# Designing a minibinder against acyl carrier protein

The target is acyl carrier protein from Planctomycetota: MAIPSQEEIFDKVREALVDALGVDEDEVTPTATLRGDLDAESIDFLDIVFRLEKAFDIKIERGELIPMDVLEDASYVSDGKVNAAGISKLKERMPFADLSGFEADPNVQNLGNQLTVQDMCNFVEYKLKKA

The starting binder is: SLRKAAFLKFMKLYRELKKSPIAGTKEAKELIKKINERFDDVIYNSDDDEEIAKVFREFIKELEEILANN

In silico complex, binder last:
Amino acid sequence: MAIPSQEEIFDKVREALVDALGVDEDEVTPTATLRGDLDAESIDFLDIVFRLEKAFDIKIERGELIPMDVLEDASYVSDGKVNAAGISKLKERMPFADLSGFEADPNVQNLGNQLTVQDMCNFVEYKLKKA
Amino acid sequence: SLRKAAFLKFMKLYRELKKSPIAGTKEAKELIKKINERFDDVIYNSDDDEEIAKVFREFIKELEEILANN
């Protein structure tokens, strides 16, 4: 079972985002953020996950992409900010994502806002390698 | 599953509303906001697939009504 190339993963992720969000293909660049640049809302993430599961024949469990249980845990979050233990936990749960920008301003609401198309591609690759 | 079928129908209607000329109306904007707020609450806080499917079916009714009236 061969892992698709990064270009193949990107092409399928782009197709899923175009279909889910109704954006133009040229708007879907590696650095584009899902929420800020592509106007994804909370419900759109459900559609995106569903389409990725079908496109790559993978199962995505709740909390794998954005671990809301960490973000809602008072031992990790105070006054809307994720503490150092929470950052460490997020890095463990999200090895596919570059959290360096989030670490600089760790407001809970920023985590979903920082996810890029490249992060989604890395997530898919991560899931395929674990299979 | 019940969640998958309800989800697909919901997403079709939701997209139809977002593309519709009425998407900019106060009524449509309020419904879209209500939908996203409700799903933030239920999707992340419920493990019950039937509860989630019921929420999709409730919004399906609201979406059908707003699209039919305009």

All structures and effects on binding described here are computed, not measured.

## The two binding helices and the adjoining loop

What happens when the binder takes M11G and Y14F in helix 1 and I43K in helix 2? Predicted binding is weaker, so the starting design remains the current lead. Originally, binder M11 touches target D47, binder Y14 hydrogen-bonds to target E41, and binder I43 rests on target L46. The variant cannot be placed reliably. Lost packing, the missing hydroxyl or a charge beside leucine could each contribute.

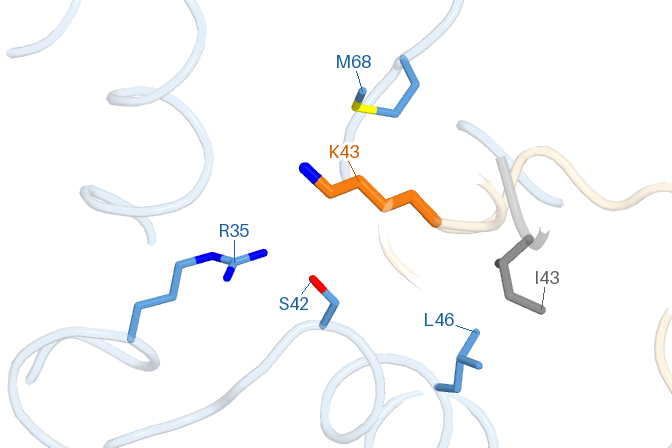
Binder I43K overlaid on the earlier pose, with the old side chain gray, the new one orange, and target R35, S42, L46 and M68 blue. Only one of the repeated predictions is pictured each time, with dashes for its possible hydrogen bonds; some don't hold up in repeat predictions, and the text doesn't count them.

How does F39K alone fare in helix 2? It comes out behind in the prediction and is dropped. Binder F39 lies against target I43, whereas the lysine variant has no dependable pose. A charged side chain is probably a poor partner for this nonpolar surface.

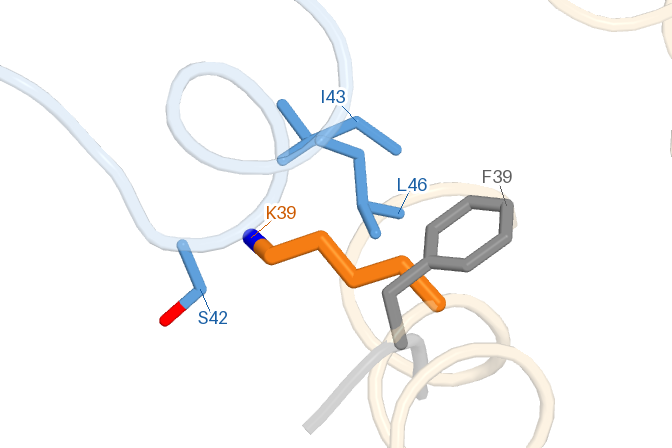
Binder F39K beside target S42, I43 and L46.

What does S46Q do in the loop after helix 2? Predicted affinity is about the same, and serine stays. Target R62 loses its backbone hydrogen bonds with binder residues 43 and 46, but gains one with binder D47 and a salt bridge with binder D49. The new partners seem to compensate for the old.

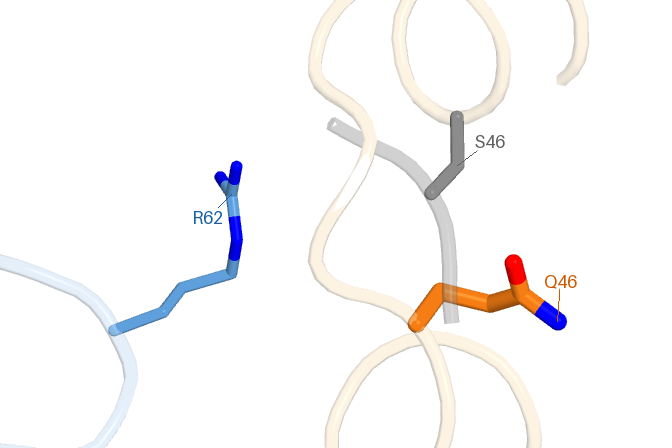
Binder S46Q near target R62.

## The polar contacts around target E41 and D44

What follows from R15Y in helix 1 with N36Y and D40L in helix 2? The modelled interface deteriorates, and none is kept. In the current lead, binder R15 forms salt bridges with target D44 and D47, while binder N36 and D40 hydrogen-bond to target E41 and S42, respectively. No trustworthy pose emerges for the variant, perhaps because its bulky, uncharged replacements cannot sustain this polar network.

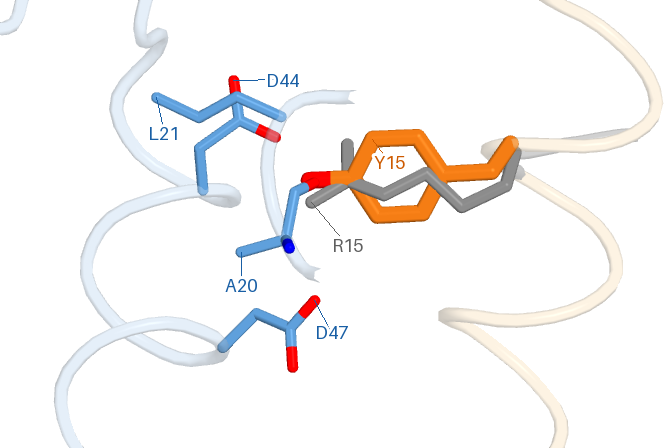
Binder R15Y overlaid on the earlier pose, with target A20, L21, D44 and D47.

And K4L in helix 1 with N36T and I43L in helix 2? Predicted affinity decreases, so the current lead stands. Beforehand, binder K4 touches target F50, binder I43 touches target L46, and binder N36 hydrogen-bonds to target E41 and the adjacent backbone. The new arrangement is too uncertain for contacts to explain the loss.

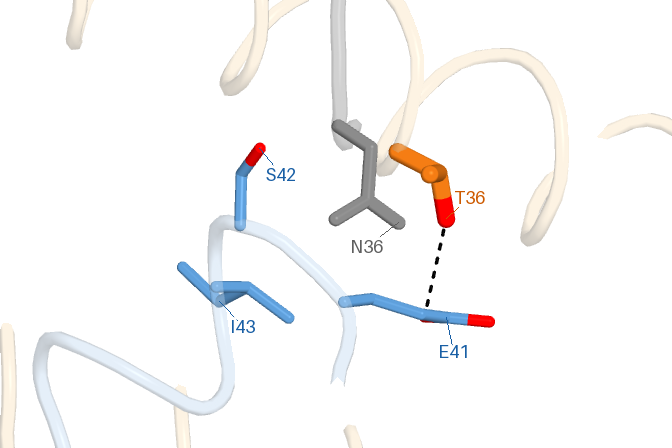
Binder N36T beside target E41, S42 and I43.

## The target helix from I43 to F50

What is the effect of R3Y, early in helix 1? Predicted binding is much stronger, and this variant becomes the current lead. The arginine has no lasting partner, but the tyrosine settles against target F50. Binder F7 also gains contact with target I43, and binder F39 with target S42 and L46, although binder N36 loses its hydrogen bonds to target E41 and S42. Pairing aromatic rings plausibly seats the whole nonpolar face more snugly.

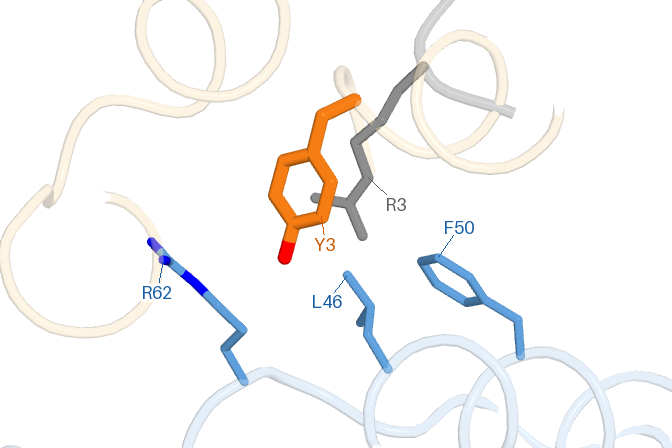
Binder R3Y with target L46, F50 and R62.

Where do Y14M and R15E in helix 1, with F39L in helix 2, take the design? It comes out far behind in the prediction, and the mutations are discarded. The original residues link binder Y14 to target E41, binder R15 to target D47, and binder F39 to target S42, I43 and L46. The variant finds no convincing placement. Glutamate may repel the target's aspartate, while removing the rings may weaken packing.

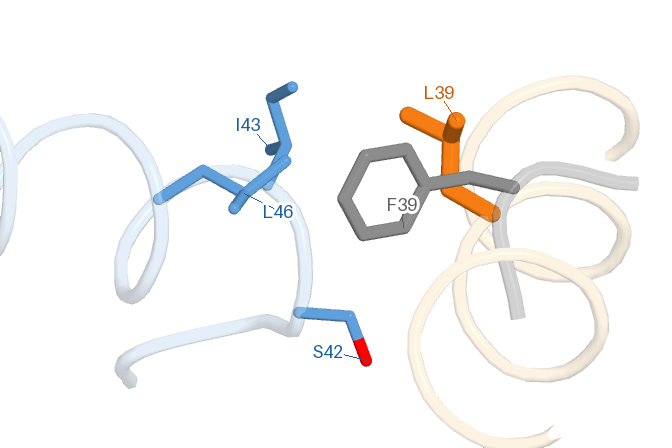
Binder F39L beside target S42, I43 and L46.

How do R15W in helix 1, D40T in helix 2 and S46Y in the loop fare together? Predicted affinity decreases sharply, and none carries forward. Binder T40 and Y46 preserve the hydrogen bonds to target S42 and R62. Binder W15, however, only grazes the target and gives up the salt bridge to target D47, while binder F7 and F39 lose some packing. Losing the positive charge is a likely cause, though this step does not isolate it.

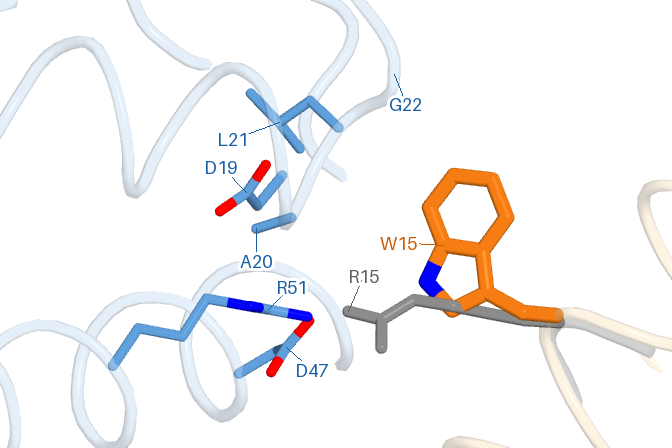
Binder R15W near target D19, A20, L21, G22, D47 and R51.

What does F7I alone do in helix 1? The modelled interface deteriorates greatly, so phenylalanine stays. Its ring spans target I43, L46, D47 and F50, whereas isoleucine reaches only target L46 and F50. A new contact between binder M11 and target L46 does not make up the difference. This position appears to need reach and shape as well as hydrophobicity.

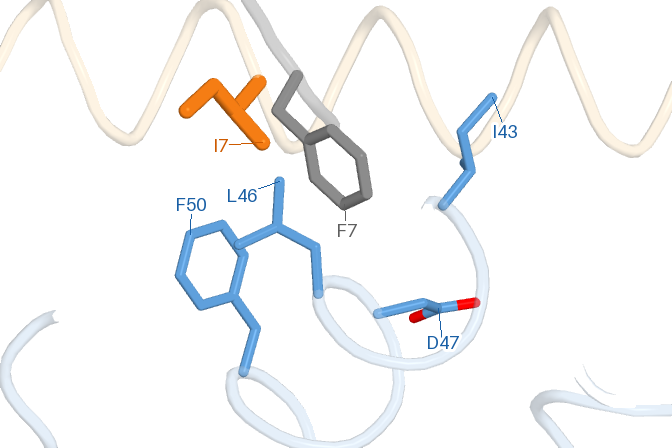
Binder F7I with target I43, L46, D47 and F50.

What if K4E reverses a charge in helix 1? Predicted binding is far weaker, and lysine is retained. Both side chains touch target F50, but the salt bridge switches from target E53 to target K54. Binder F7 and F39 lose some packing, and binder I43 trades its backbone hydrogen bond with target R62 for contact with target L46. The new charge pairing may pull the binder into a less favorable position.

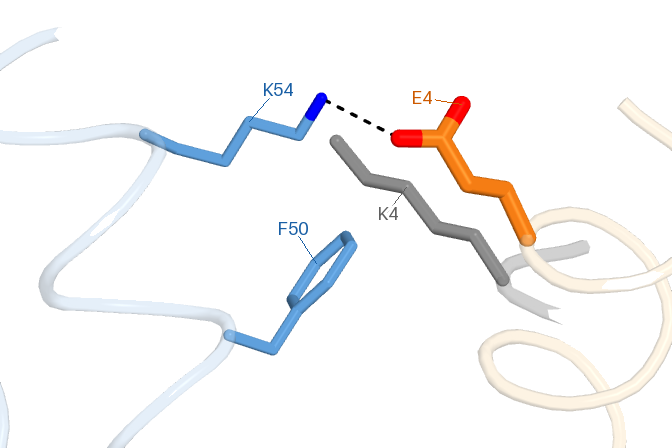
Binder K4E near target F50 and K54, with the old binder overlaid on the new pose.

How does R15K, further along helix 1, compare? The prediction is essentially unchanged, and the current lead keeps arginine. Either side chain forms a salt bridge with target D47 while lying near the similarly charged target R51. Positive charge seems to matter more here than the group that carries it.

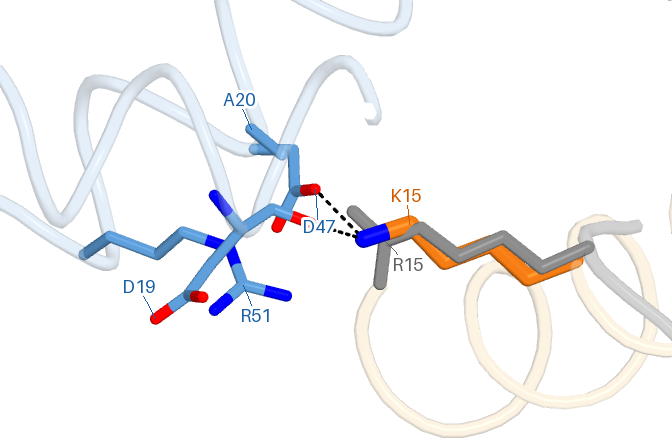
Binder R15K near target D19, A20, D47 and R51.

What comes of Y3W, F7M and L8W, all in helix 1? The combination falls far behind in the prediction and is set aside. Binder W8 rests on target F50, which leucine only brushes, but binder W3 loses the tyrosine's steady contact with that ring. Binder M7 no longer reaches target I43 or D47. That loss resembles F7I and may contribute, although the mutations cannot be separated.

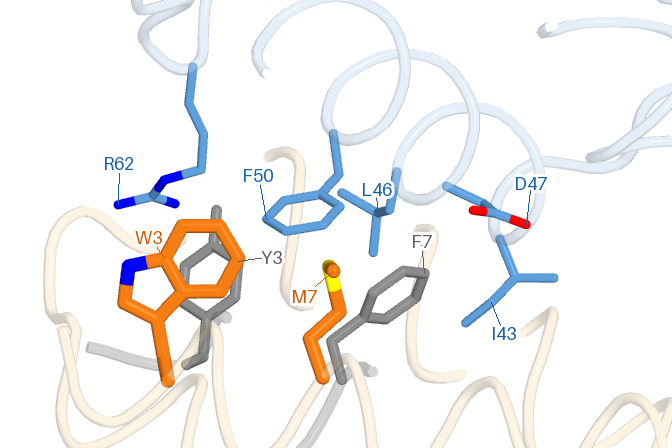
Binder F7M and Y3W with target I43, L46, D47, F50 and R62.

And if helix 1 takes Y3R, Y14K and R15K? Predicted affinity decreases steeply, leaving the current lead in place. This step removes the tyrosine on target F50 and the one on target E41 and I43, and no reliable pose remains. Since R15K alone makes little difference, the tyrosine replacements are the likelier causes.

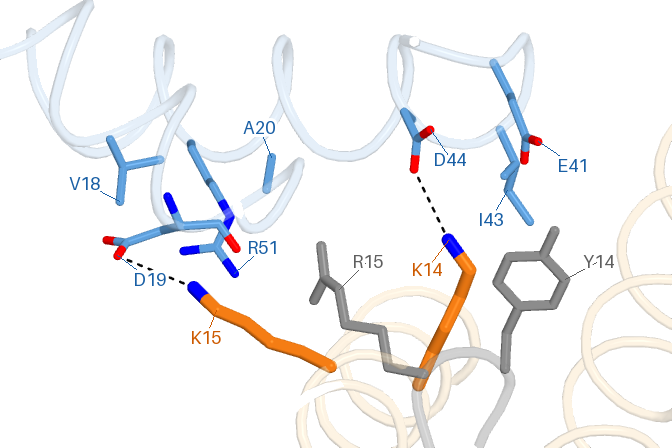
Binder R15K and Y14K near target A20, E41, I43, D44 and R51.

## The flanks at target F50, M68 and E41

What do K4W in helix 1 and I43W and Y44K in helix 2 produce? The modelled interface deteriorates markedly, and all are dropped. Binder W4 still touches target F50, and binder W43 meets target L46 and R62. Yet the salt bridge to target E53 disappears, binder residue 44 leaves target M68, and binder F7 and Y14 lose packing. The large tryptophans may prop the surfaces apart.

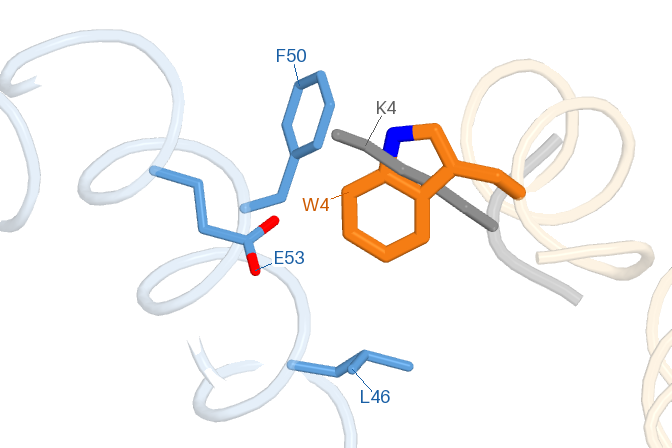
Binder K4W beside target L46, F50 and E53.

How about F7W in helix 1 with N36Y and Y44N in helix 2? Much weaker binding is predicted, so the current lead holds. Before this step, binder F7 covers the target's nonpolar patch, binder N36 skims target E41 and I43, and binder Y44 lies on target M68. Tryptophan may be too large at position 7, but the variant's placement is too doubtful to tell.

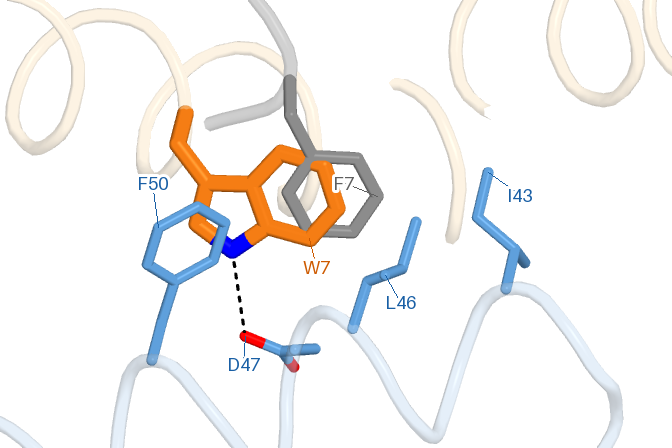
Binder F7W with target I43, L46, D47 and F50.

What happens with L2E near the N-terminus, M11L in helix 1 and N36R in helix 2? Predicted affinity increases, and all three join the current lead. Binder R36 forms a salt bridge with target E41, which the asparagine hardly reaches. Binder L11 keeps contact with target D47 but not target I43, and binder residue 2 still has no steady partner. Binder Y14 gains packing against target E41, and binder R15 a salt bridge with target D44. Better charge pairing probably helps, though no single mutation can take the credit.

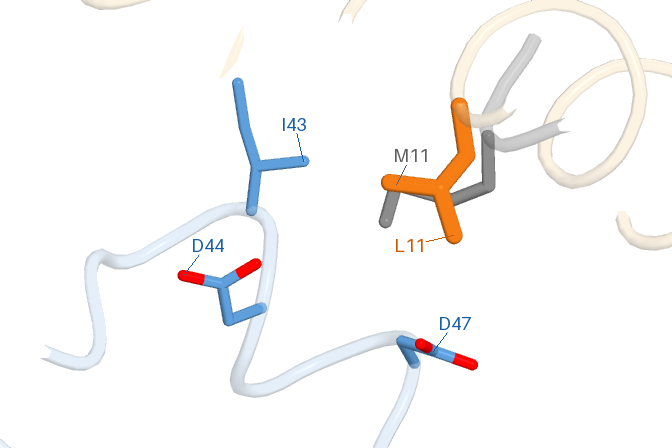
Binder M11L beside target I43, D44 and D47.

What does Y14V alone do in helix 1? It comes out behind in the prediction, and tyrosine stays. Binder Y14 hydrogen-bonds to target E41 and lies against both that residue and target I43, while valine makes no lasting contact. Valine lacks the hydroxyl and is presumably too short to span the gap.

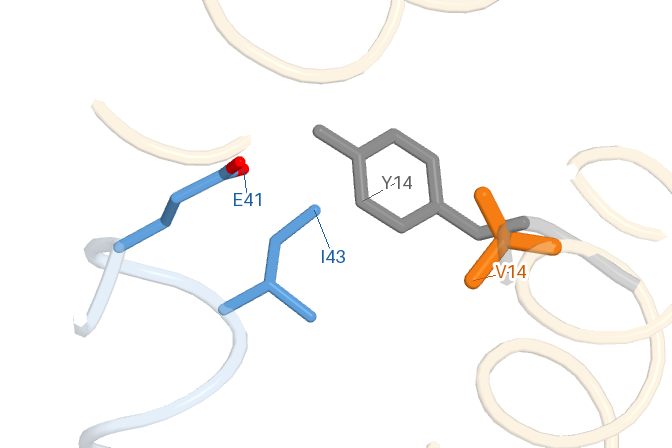
Binder Y14V near target E41 and I43.

What results from L11V in helix 1, Y44K in helix 2 and E50A in helix 3? Predicted binding stays roughly level, and the mutations are not adopted. Binder V11 loses contact with target D47 and only brushes target I43. Binder K44 exchanges packing on target M68 for packing and a salt bridge with target E72. Binder residue 50 has no steady contact either way, and binder D49 loses its salt bridge to target R62. Gains and losses may cancel.

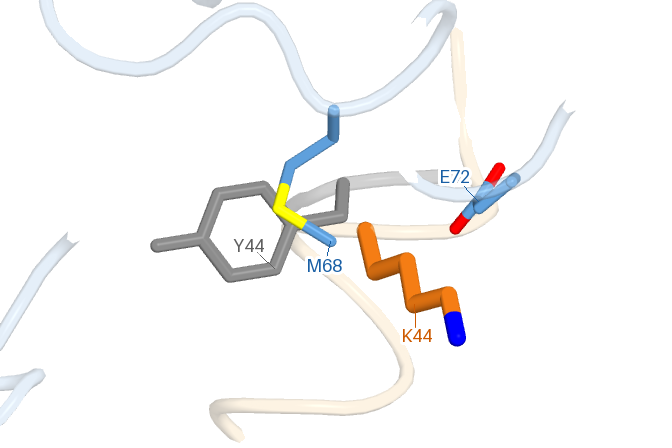
Binder Y44K with target M68 and E72.

## The whole interface

The best design in the series carries L2E, R3Y, M11L and N36R. It comes out far ahead of the start in the prediction, and its interface is modelled with confidence.

Its sequence is: SEYKAAFLKFLKLYRELKKSPIAGTKEAKELIKKIRERFDDVIYNSDDDEEIAKVFREFIKELEEILANN

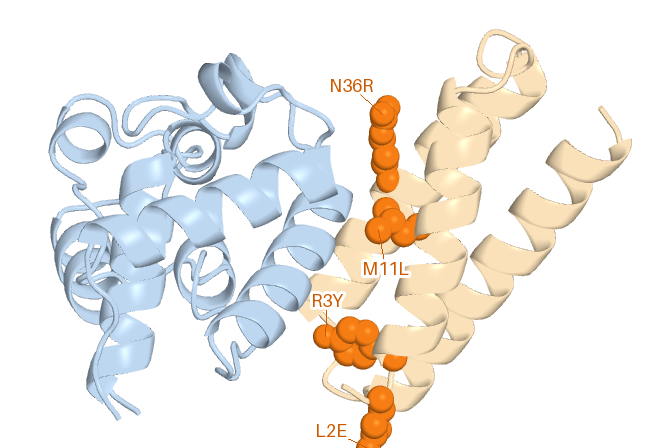
The final complex, with the target pale blue, the binder pale orange and the side chains that differ from the start as orange spheres.

The predictions favor aromatic coverage of target I43, L46 and F50. The clearest evidence is for binder Y3, F7, Y14 and F39, each ahead of an alternative tested alone, with binder Y14 also offering a hydrogen bond to target E41.

Around this core, they favor positive side chains facing the target's acids: arginine or lysine at binder position 15 for target D47, and binder K4 over glutamate. The best model also pairs binder K18 and R36 with target E41, binder D40 with target S42, and binder S46 and D49 with target R62. Binder position 46 tolerates glutamine, and positions 11 and 44 appear to allow some variation.

The predictions argue against shrinking the rings at binder positions 7 and 14, placing lysine at 39 or reversing the charge at 4. Removing the positive charge at 15 and adding tryptophans to the interface also look unfavorable, though that evidence comes only from combined mutations.